# Fitting a nanobody to a DUF985 domain

A tyrosine on a helix of the DUF985 domain-containing protein from Pseudomonadota offers a binder a broad aromatic ring to rest against. The site around it includes a loop proline and strands bearing both aromatic and charged side chains. Here we compare a ranked series of variants of a 121-residue nanobody directed at this surface. All structures and outcomes are computed, not measured.

Target sequence: MNNSEKLIKKLQMTPHPEGGHFKESYRDKNISLIYYLLKKNEKSHWHRLTKNEILHFYDGDPLIVSLSKNGIDMHKIILNNSEDQLSHFVVNSGTWFSMETKGEYSLIGCTVSPPFDYNDFELAPKKWEPKKS

Starting nanobody: QWQLVESGGGLVQAGGSLRLSCTASGRSSGILYDGWYRQTAGNEREWVAFIGSRGKTLYADSVKGRFTISRDNAKNTVYLQMNSLKPEDTAVYYCARFGYDEERPEVDTYWGQGTPVTVSS

Modelled complex:
Amino acid sequence: MNNSEKLIKKLQMTPHPEGGHFKESYRDKNISLIYYLLKKNEKSHWHRLTKNEILHFYDGDPLIVSLSKNGIDMHKIILNNSEDQLSHFVVNSGTWFSMETKGEYSLIGCTVSPPFDYNDFELAPKKWEPKKS
Amino acid sequence: QWQLVESGGGLVQAGGSLRLSCTASGRSSGILYDGWYRQTAGNEREWVAFIGSRGKTLYADSVKGRFTISRDNAKNTVYLQMNSLKPEDTAVYYCARFGYDEERPEVDTYWGQGTPVTVSS
């Protein structure tokens, strides 16, 4: 069993609608928190929330986060544990984003406040992407 | 805590329909969402559909337009109506409930035992 498979088993993670695996590990009236794992050749498909979401890099290979506020323009950031890279990032409400690992796997945390609800979540059609730049 | 029991699986010809049921017993509060997954031998469970506590639904692309998830709160039952079935839909179907207890702020997943569905060509 490789490292990502050991983590999925240890953390009792399940496949997520957007892709990858997740486990909601904490929830109260103020916040919700998940573990989220992407393996090589997996993608967090384009989606957006009606709440802010904080991405926290925990372990593994660097994570590419692709972002589009308007569904037209796109830019990318990298999450990593390196001093010259971001280790967390706030995705503002309404921003489309997609994620993929640069290597074998990336493990992150995702915090949503107020707590995540399924009504907050919009998954783009599978082949959809921002049109240019 | 919840205990989930699926029913309604079986053998059906391609193009046919089945309705799966998942009846929950346990507490009445703390439900975040319910869903259906499916699994073929040697493969990881695959997400099929979710229904949120306020009724919003989400479907995997492979089943959109053919499957409908619904919930009857009075019967504590979640349904998956499967129409226009294809051989590729052959799997063991599992219902899942995601919930939490305010006294224990971890979210837990509760699974049924699974109900087999075979779609013959």

Residues are numbered sequentially along each chain, not by an antibody scheme. In the starting model, the binder's CDR2 covers target Pro17 and the region from Asp117 to Phe121, including that tyrosine, Tyr118. CDR3 runs along the target strand from Phe22 to Arg27, and framework residues reach target Thr14, Pro15, Pro17, His21 and Lys126. Each mutant is made from the best design so far and compared with it, and only improvements are carried forward.

## 1. K56H, L58F, E102L and V107H

Evaluated together, K56H, L58F, E102L and V107H are predicted to hurt binding severely. Beforehand, binder Lys56 hydrogen-bonds to the backbone of target Phe121, Leu58 rests on target Tyr118 and Phe121, and Val107 engages target Lys23 and Glu24. Binder Glu102 has no stable contact. The mutant cannot be placed reliably on the target, so its contacts are unknown and no single mutation can be blamed.

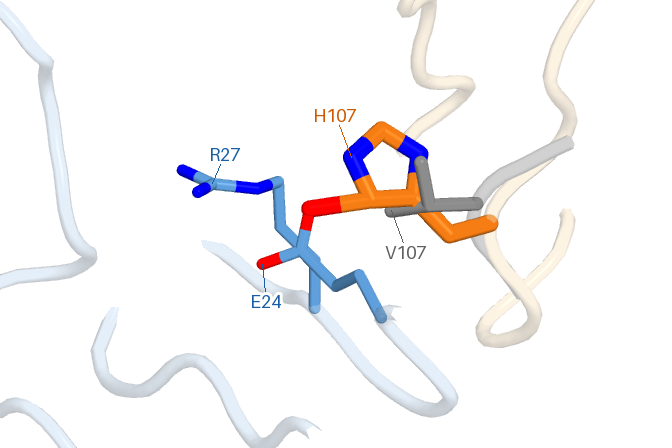
V107H beside target Glu24 and Arg27, with the old side chain in gray, the new one in orange and target residues in blue. Here and below, any dashes link polar atoms that lie close in one sampled model; the discussion ignores those that don't recur across predictions.

## 2. S53K

If S53K is tested, it should come out about level with the best design so far. Both serine and lysine at this CDR2 position only graze target Asp117. Opposite charges might be expected to pair, but no salt bridge forms in the model.

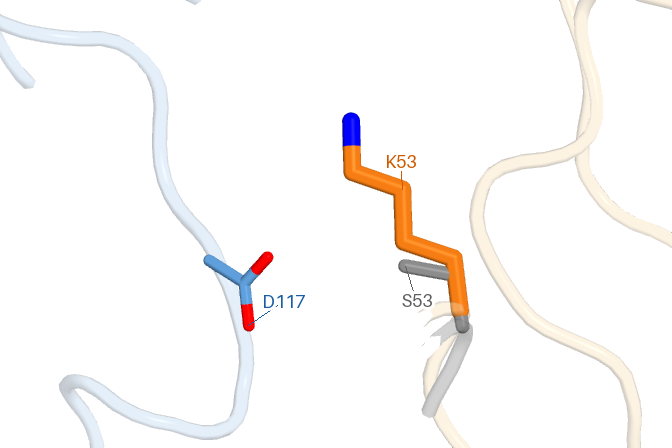
S53K beside target Asp117.

## 3. F98L

F98L is predicted to be affinity-reducing. In CDR3, Phe98 lies against target Phe22, whereas leucine loses that contact and merely brushes target Glu24. A new contact between binder Arg54 and target Asn119 does not compensate. The larger, flat ring probably fills this space better than a branched chain.

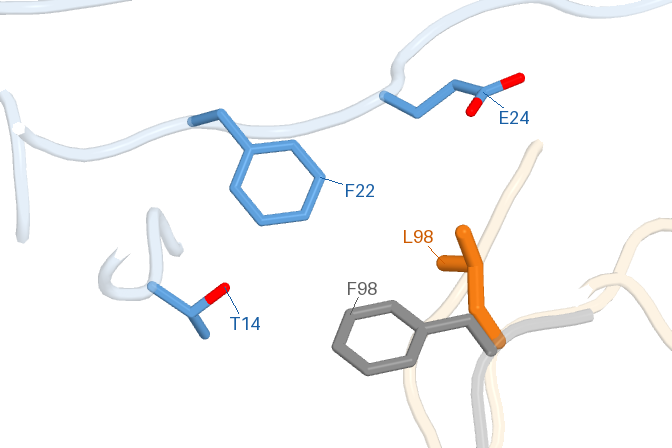
F98L with target Thr14, Phe22 and Glu24.

## 4. Y33W, P105S, E106D and V107T

The computed effect of Y33W, P105S, E106D and V107T on binding is negative. In CDR1, Trp33 reaches target Tyr118, and in CDR3, Thr107 hydrogen-bonds to target Glu24. However, binder Pro105's contact with target Tyr26 and its backbone bond to Arg27 disappear, as does Val107's bond to target Lys23. Neither Ser105 nor Asp106 holds the target steadily. A loosened CDR3 may outweigh the gains, though the mutations cannot be judged separately.

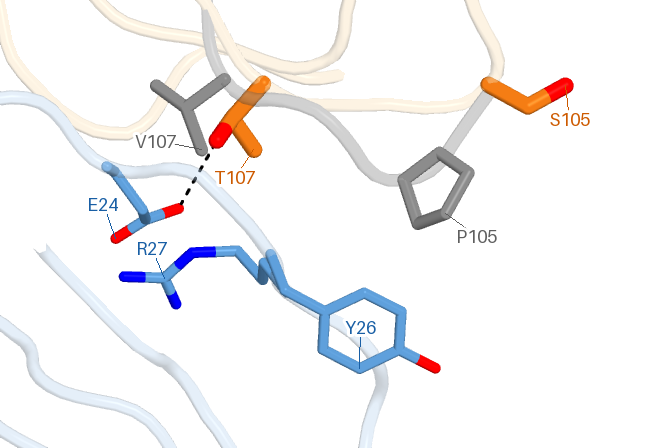
V107T and P105S with target Glu24, Tyr26 and Arg27.

## 5. L32N, F50L, E106R and D108E

Evaluated as a set, L32N, F50L, E106R and D108E neither help nor hurt predicted binding. Position 32 in CDR1 trades contact with target Arg27 for a hydrogen bond to Glu24, while Leu50 in CDR2 still covers target Pro17 and Tyr118. Positions 106 and 108 in CDR3 make little contact before or after. Elsewhere, CDR3 loses its backbone bonds to target Lys23 and Arg27, and binder Arg54 meets target Asn119. Gains and losses may cancel.

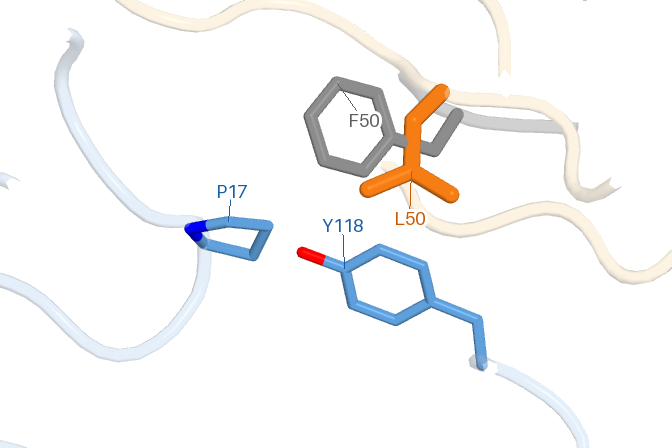
F50L with target Pro17 and Tyr118.

## 6. L32Y

If L32Y is tested, it is expected to fall behind the best design so far. Binder Leu32 leans on target Arg27, but tyrosine finds no lasting partner. Binder Tyr33 and Ser53 gain contacts with target Phe116 and Asp117, respectively, while Tyr37 stops pressing against target Pro15 and CDR3 loses its backbone bonds to target Lys23 and Arg27. Such scattered changes suggest that the bulky ring shifts how the nanobody sits.

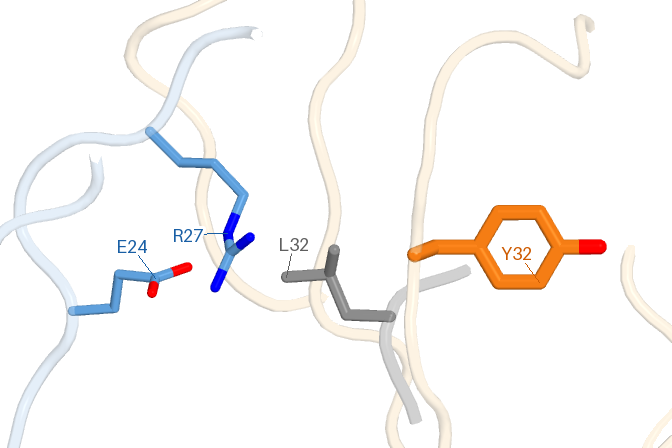
L32Y with target Glu24 and Arg27.

## 7. E106G

E106G is predicted to be affinity-enhancing and is carried forward. In CDR3, Glu106 only skims target Ser25, whereas glycine pairs with it through a main-chain hydrogen bond. Binder Val107 gains a similar bond to target Glu24, although Pro105 loses its bond to target Arg27. Glycine allows backbone angles that other residues disfavor, which may let the loop settle along the strand.

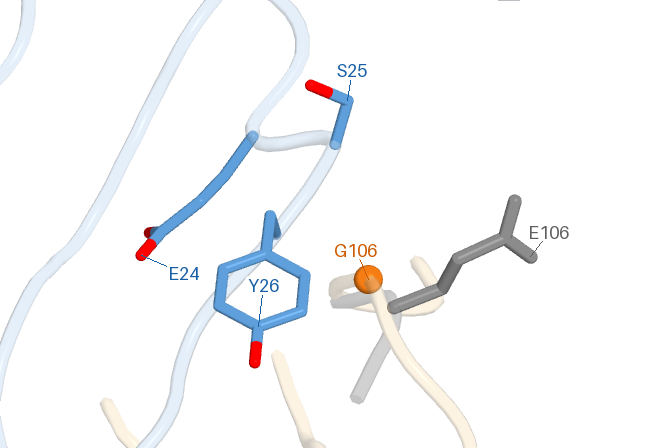
E106G with target Glu24, Ser25 and Tyr26.

## 8. L58F

The modelled effect of L58F on binding is negative. Either residue at this CDR2 position contacts target Tyr118 and Phe121, so the ring adds no new partner. Meanwhile, binder Phe98 parts from target Phe22. The extra bulk may disturb the fit, even though the patch it faces is aromatic.

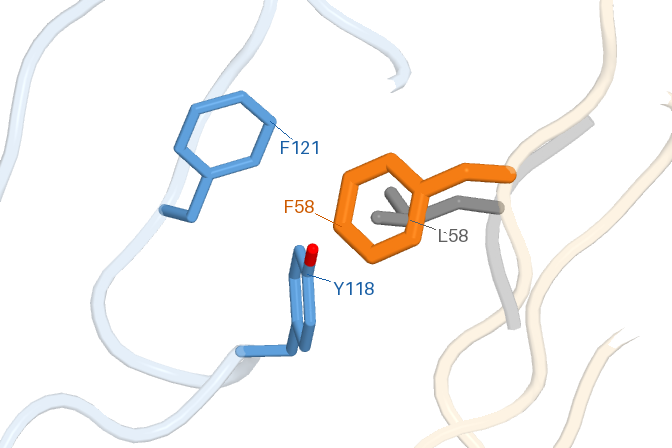
L58F with target Tyr118 and Phe121.

## 9. T109Y

On evaluation, T109Y hurts predicted binding. In CDR3, Thr109 lightly touches target Thr14 and Lys23. Tyrosine sits firmly against both and hydrogen-bonds to the backbone of target Glu24. Yet binder Phe98 loses target Phe22, and Gly106 loses its bond to target Ser25. The large side chain appears to make its contacts at its neighbors' expense.

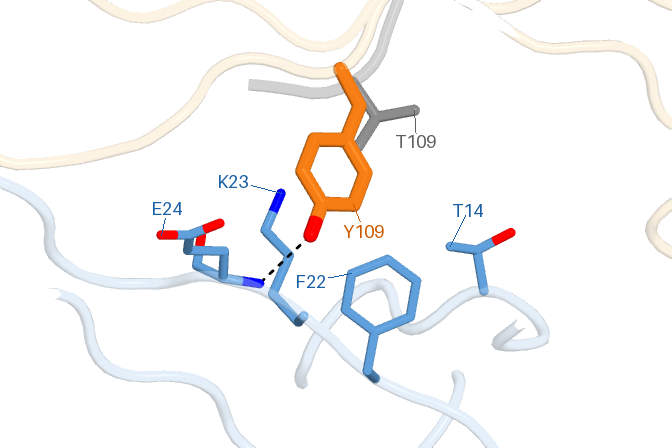
T109Y with target Thr14, Phe22, Lys23 and Glu24.

## 10. L32M, S53L, L58I and Y100F

A mutant carrying L32M, S53L, L58I and Y100F is expected to trail the best design so far. Binder Met32 keeps target Arg27, Leu53 still only grazes target Asp117, and Ile58 adds target Pro17 to its partners. In CDR3, Phe100 lies against target Arg27, which Tyr100 only brushes in the E106G background. Framework Glu44 gains contacts with target Pro15 and His21, while Gly106 loses its bond to target Ser25. These contacts do not clearly explain the decline.

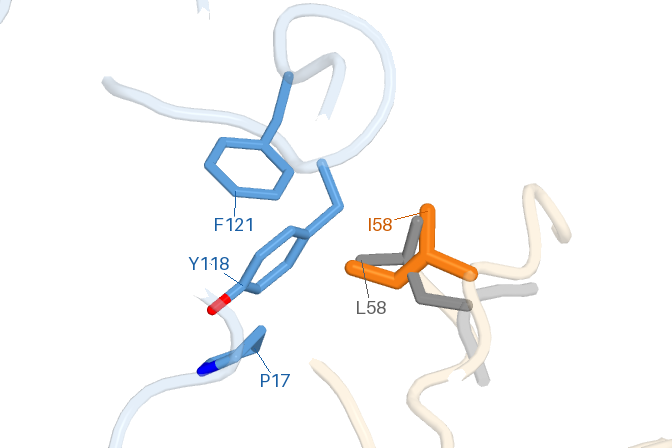
L58I with target Pro17, Tyr118 and Phe121.

## 11. Y100H

Y100H is predicted to be strongly affinity-enhancing and joins E106G in the best design so far. Where tyrosine makes only glancing contact with target Arg27, histidine rests against it and hydrogen-bonds to its backbone. Binder Pro105 also regains its main-chain bond to that arginine, while Gly106 gives up its bond to target Ser25. The compact ring, with nitrogens able to hydrogen-bond, plausibly draws CDR3 toward this end of the strand.

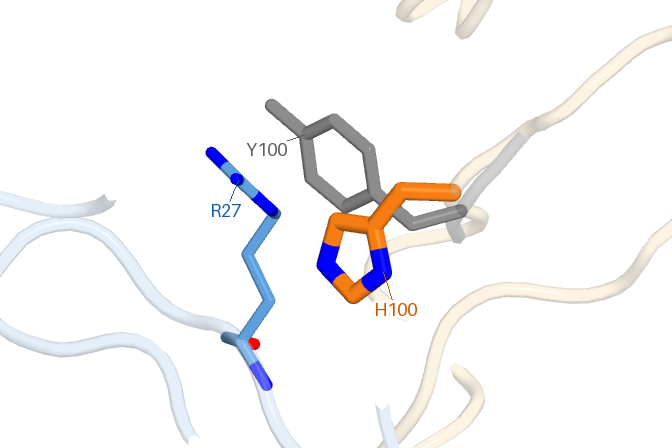
Y100H beside target Arg27.

## 12. L58F with His100 present

In this background, the computed effect of L58F on binding is again negative. Phenylalanine touches target Tyr118 and Phe121 just as leucine does, and nothing is lost elsewhere, so the contacts offer no explanation. The loss of target Phe22 in mutant 8 is therefore unlikely to be the whole reason leucine is preferred.

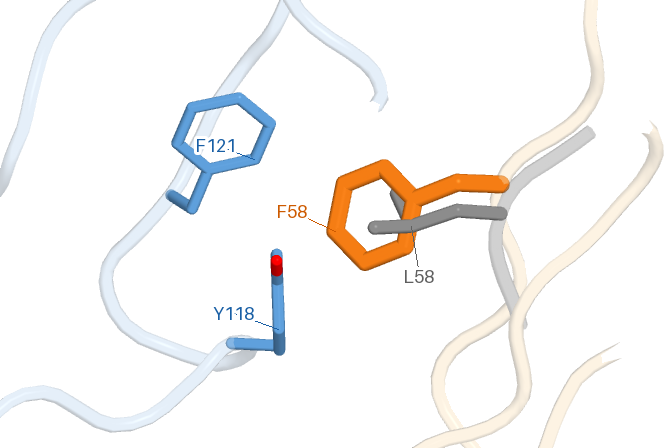
L58F beside target Tyr118 and Phe121.

## 13. G30S, Y33A, G99V and T109P

Evaluated together, G30S, Y33A, G99V and T109P help predicted binding, and all four are carried forward. Binder Tyr33 by now touches target Tyr118, and the much smaller alanine keeps that contact. Positions 30 in CDR1 and 99 in CDR3 have no steady partner before or after, and Pro109 only skims target Thr14 and Lys23.

Binder Asp108 gains a salt bridge to target Lys23, while His100 loses its hydrogen bond to target Arg27. Replacing glycines and adding proline may stiffen the loops in a useful shape, but the credit belongs to the set.

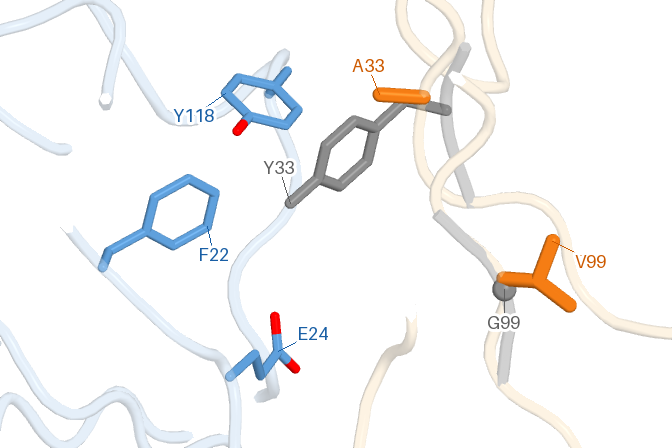
Y33A and G99V with target Phe22, Glu24 and Tyr118.

## 14. V107A

If V107A is tested, it should finish roughly level with the best design so far, so valine stays. Alanine preserves the hydrogen bonds from the binder's backbone to target Lys23 and Glu24, and it still touches Glu24. This CDR3 position seems to work mainly through its main chain.

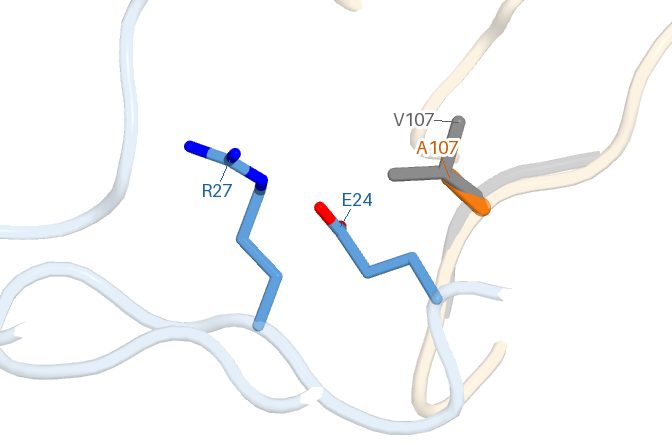
V107A with target Glu24 and Arg27.

## 15. K56D, F98Q, V107D and P109Y

The combination of K56D, F98Q, V107D and P109Y is predicted to be strongly affinity-reducing. Binder Lys56 donates hydrogen bonds to the backbone of target Tyr118 and Phe121, which aspartate cannot do. Binder Gln98 gives up the ring's close contact with target Thr14 and Phe22, and Tyr109 takes over those partners. Binder Asp107 forms a salt bridge with target Lys23 as Asp108 loses its own, but it also sits near the like charge of target Glu24. Any of these changes could contribute.

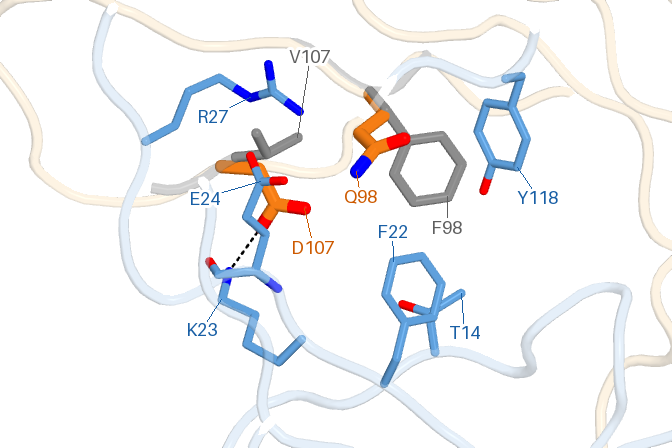
V107D and F98Q with target Thr14, Phe22, Lys23, Glu24, Arg27 and Tyr118.

## 16. H100F

The predicted effect of H100F on binding is negative. Both rings lie against target Arg27, and histidine's hydrogen bond is already absent in this background, so the contacts do not explain the difference. Its advantage over both phenylalanine and tyrosine suggests that a smaller, polar ring suits this charged neighbor.

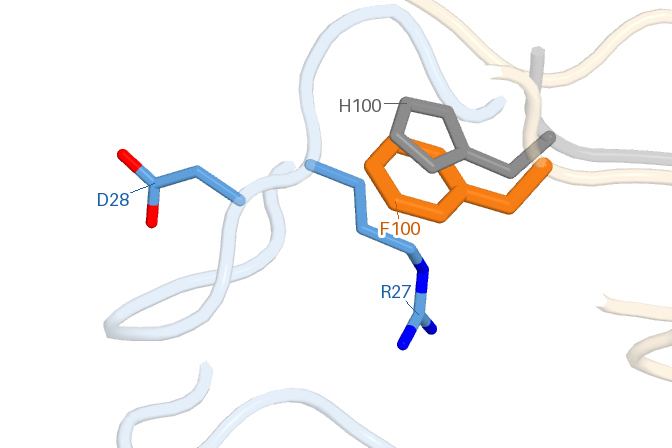
H100F with target Arg27 and Asp28.

## What the target wants from a binder

The best design overall is mutant 13, which carries G30S, Y33A, G99V, Y100H, E106G and T109P. Its predicted binding is far better than that of the starting nanobody, and its interface is modelled with confidence.

Final nanobody: QWQLVESGGGLVQAGGSLRLSCTASGRSSSILADGWYRQTAGNEREWVAFIGSRGKTLYADSVKGRFTISRDNAKNTVYLQMNSLKPEDTAVYYCARFVHDEERPGVDPYWGQGTPVTVSS

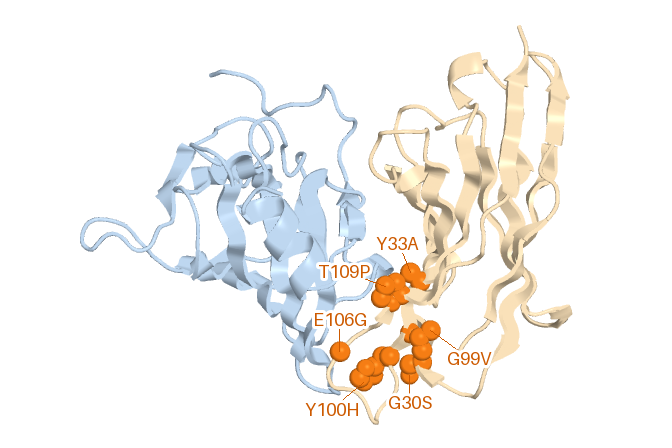
The final complex, with the target in pale blue, the binder in pale orange and side chains that differ from the start as orange spheres.

Along the target strand from Phe22 to Arg27, the predictions favor a CDR3 that hydrogen-bonds through its backbone at Pro105 and at a small nonpolar residue 107, with glycine between them. They also favor phenylalanine at binder position 98, against target Thr14 and Phe22, and histidine at 100, against target Arg27. Binder Leu32 shares that arginine, and Asp108 pairs with target Lys23.

Around target Tyr118, the favored design presents nonpolar Ala33, Phe50 and Leu58. Binder Lys56 donates hydrogen bonds to the target backbone, while Ser53 and Arg54 engage target Asp117. Framework Tyr37, Trp47 and Trp111 lay aromatic surfaces over target Thr14, Pro15 and Pro17, and Glu44 and Asp61 add polar contacts, although none of these framework positions is varied here.

The predictions disfavor tyrosine at binder positions 32 and 109, phenylalanine at 58 and 100, and loss of the ring at 98. Aspartate or histidine at 56 and 107 is also suspect, but only on the evidence of combined mutations. Overall, they favor compact side chains and a close backbone fit over added bulk.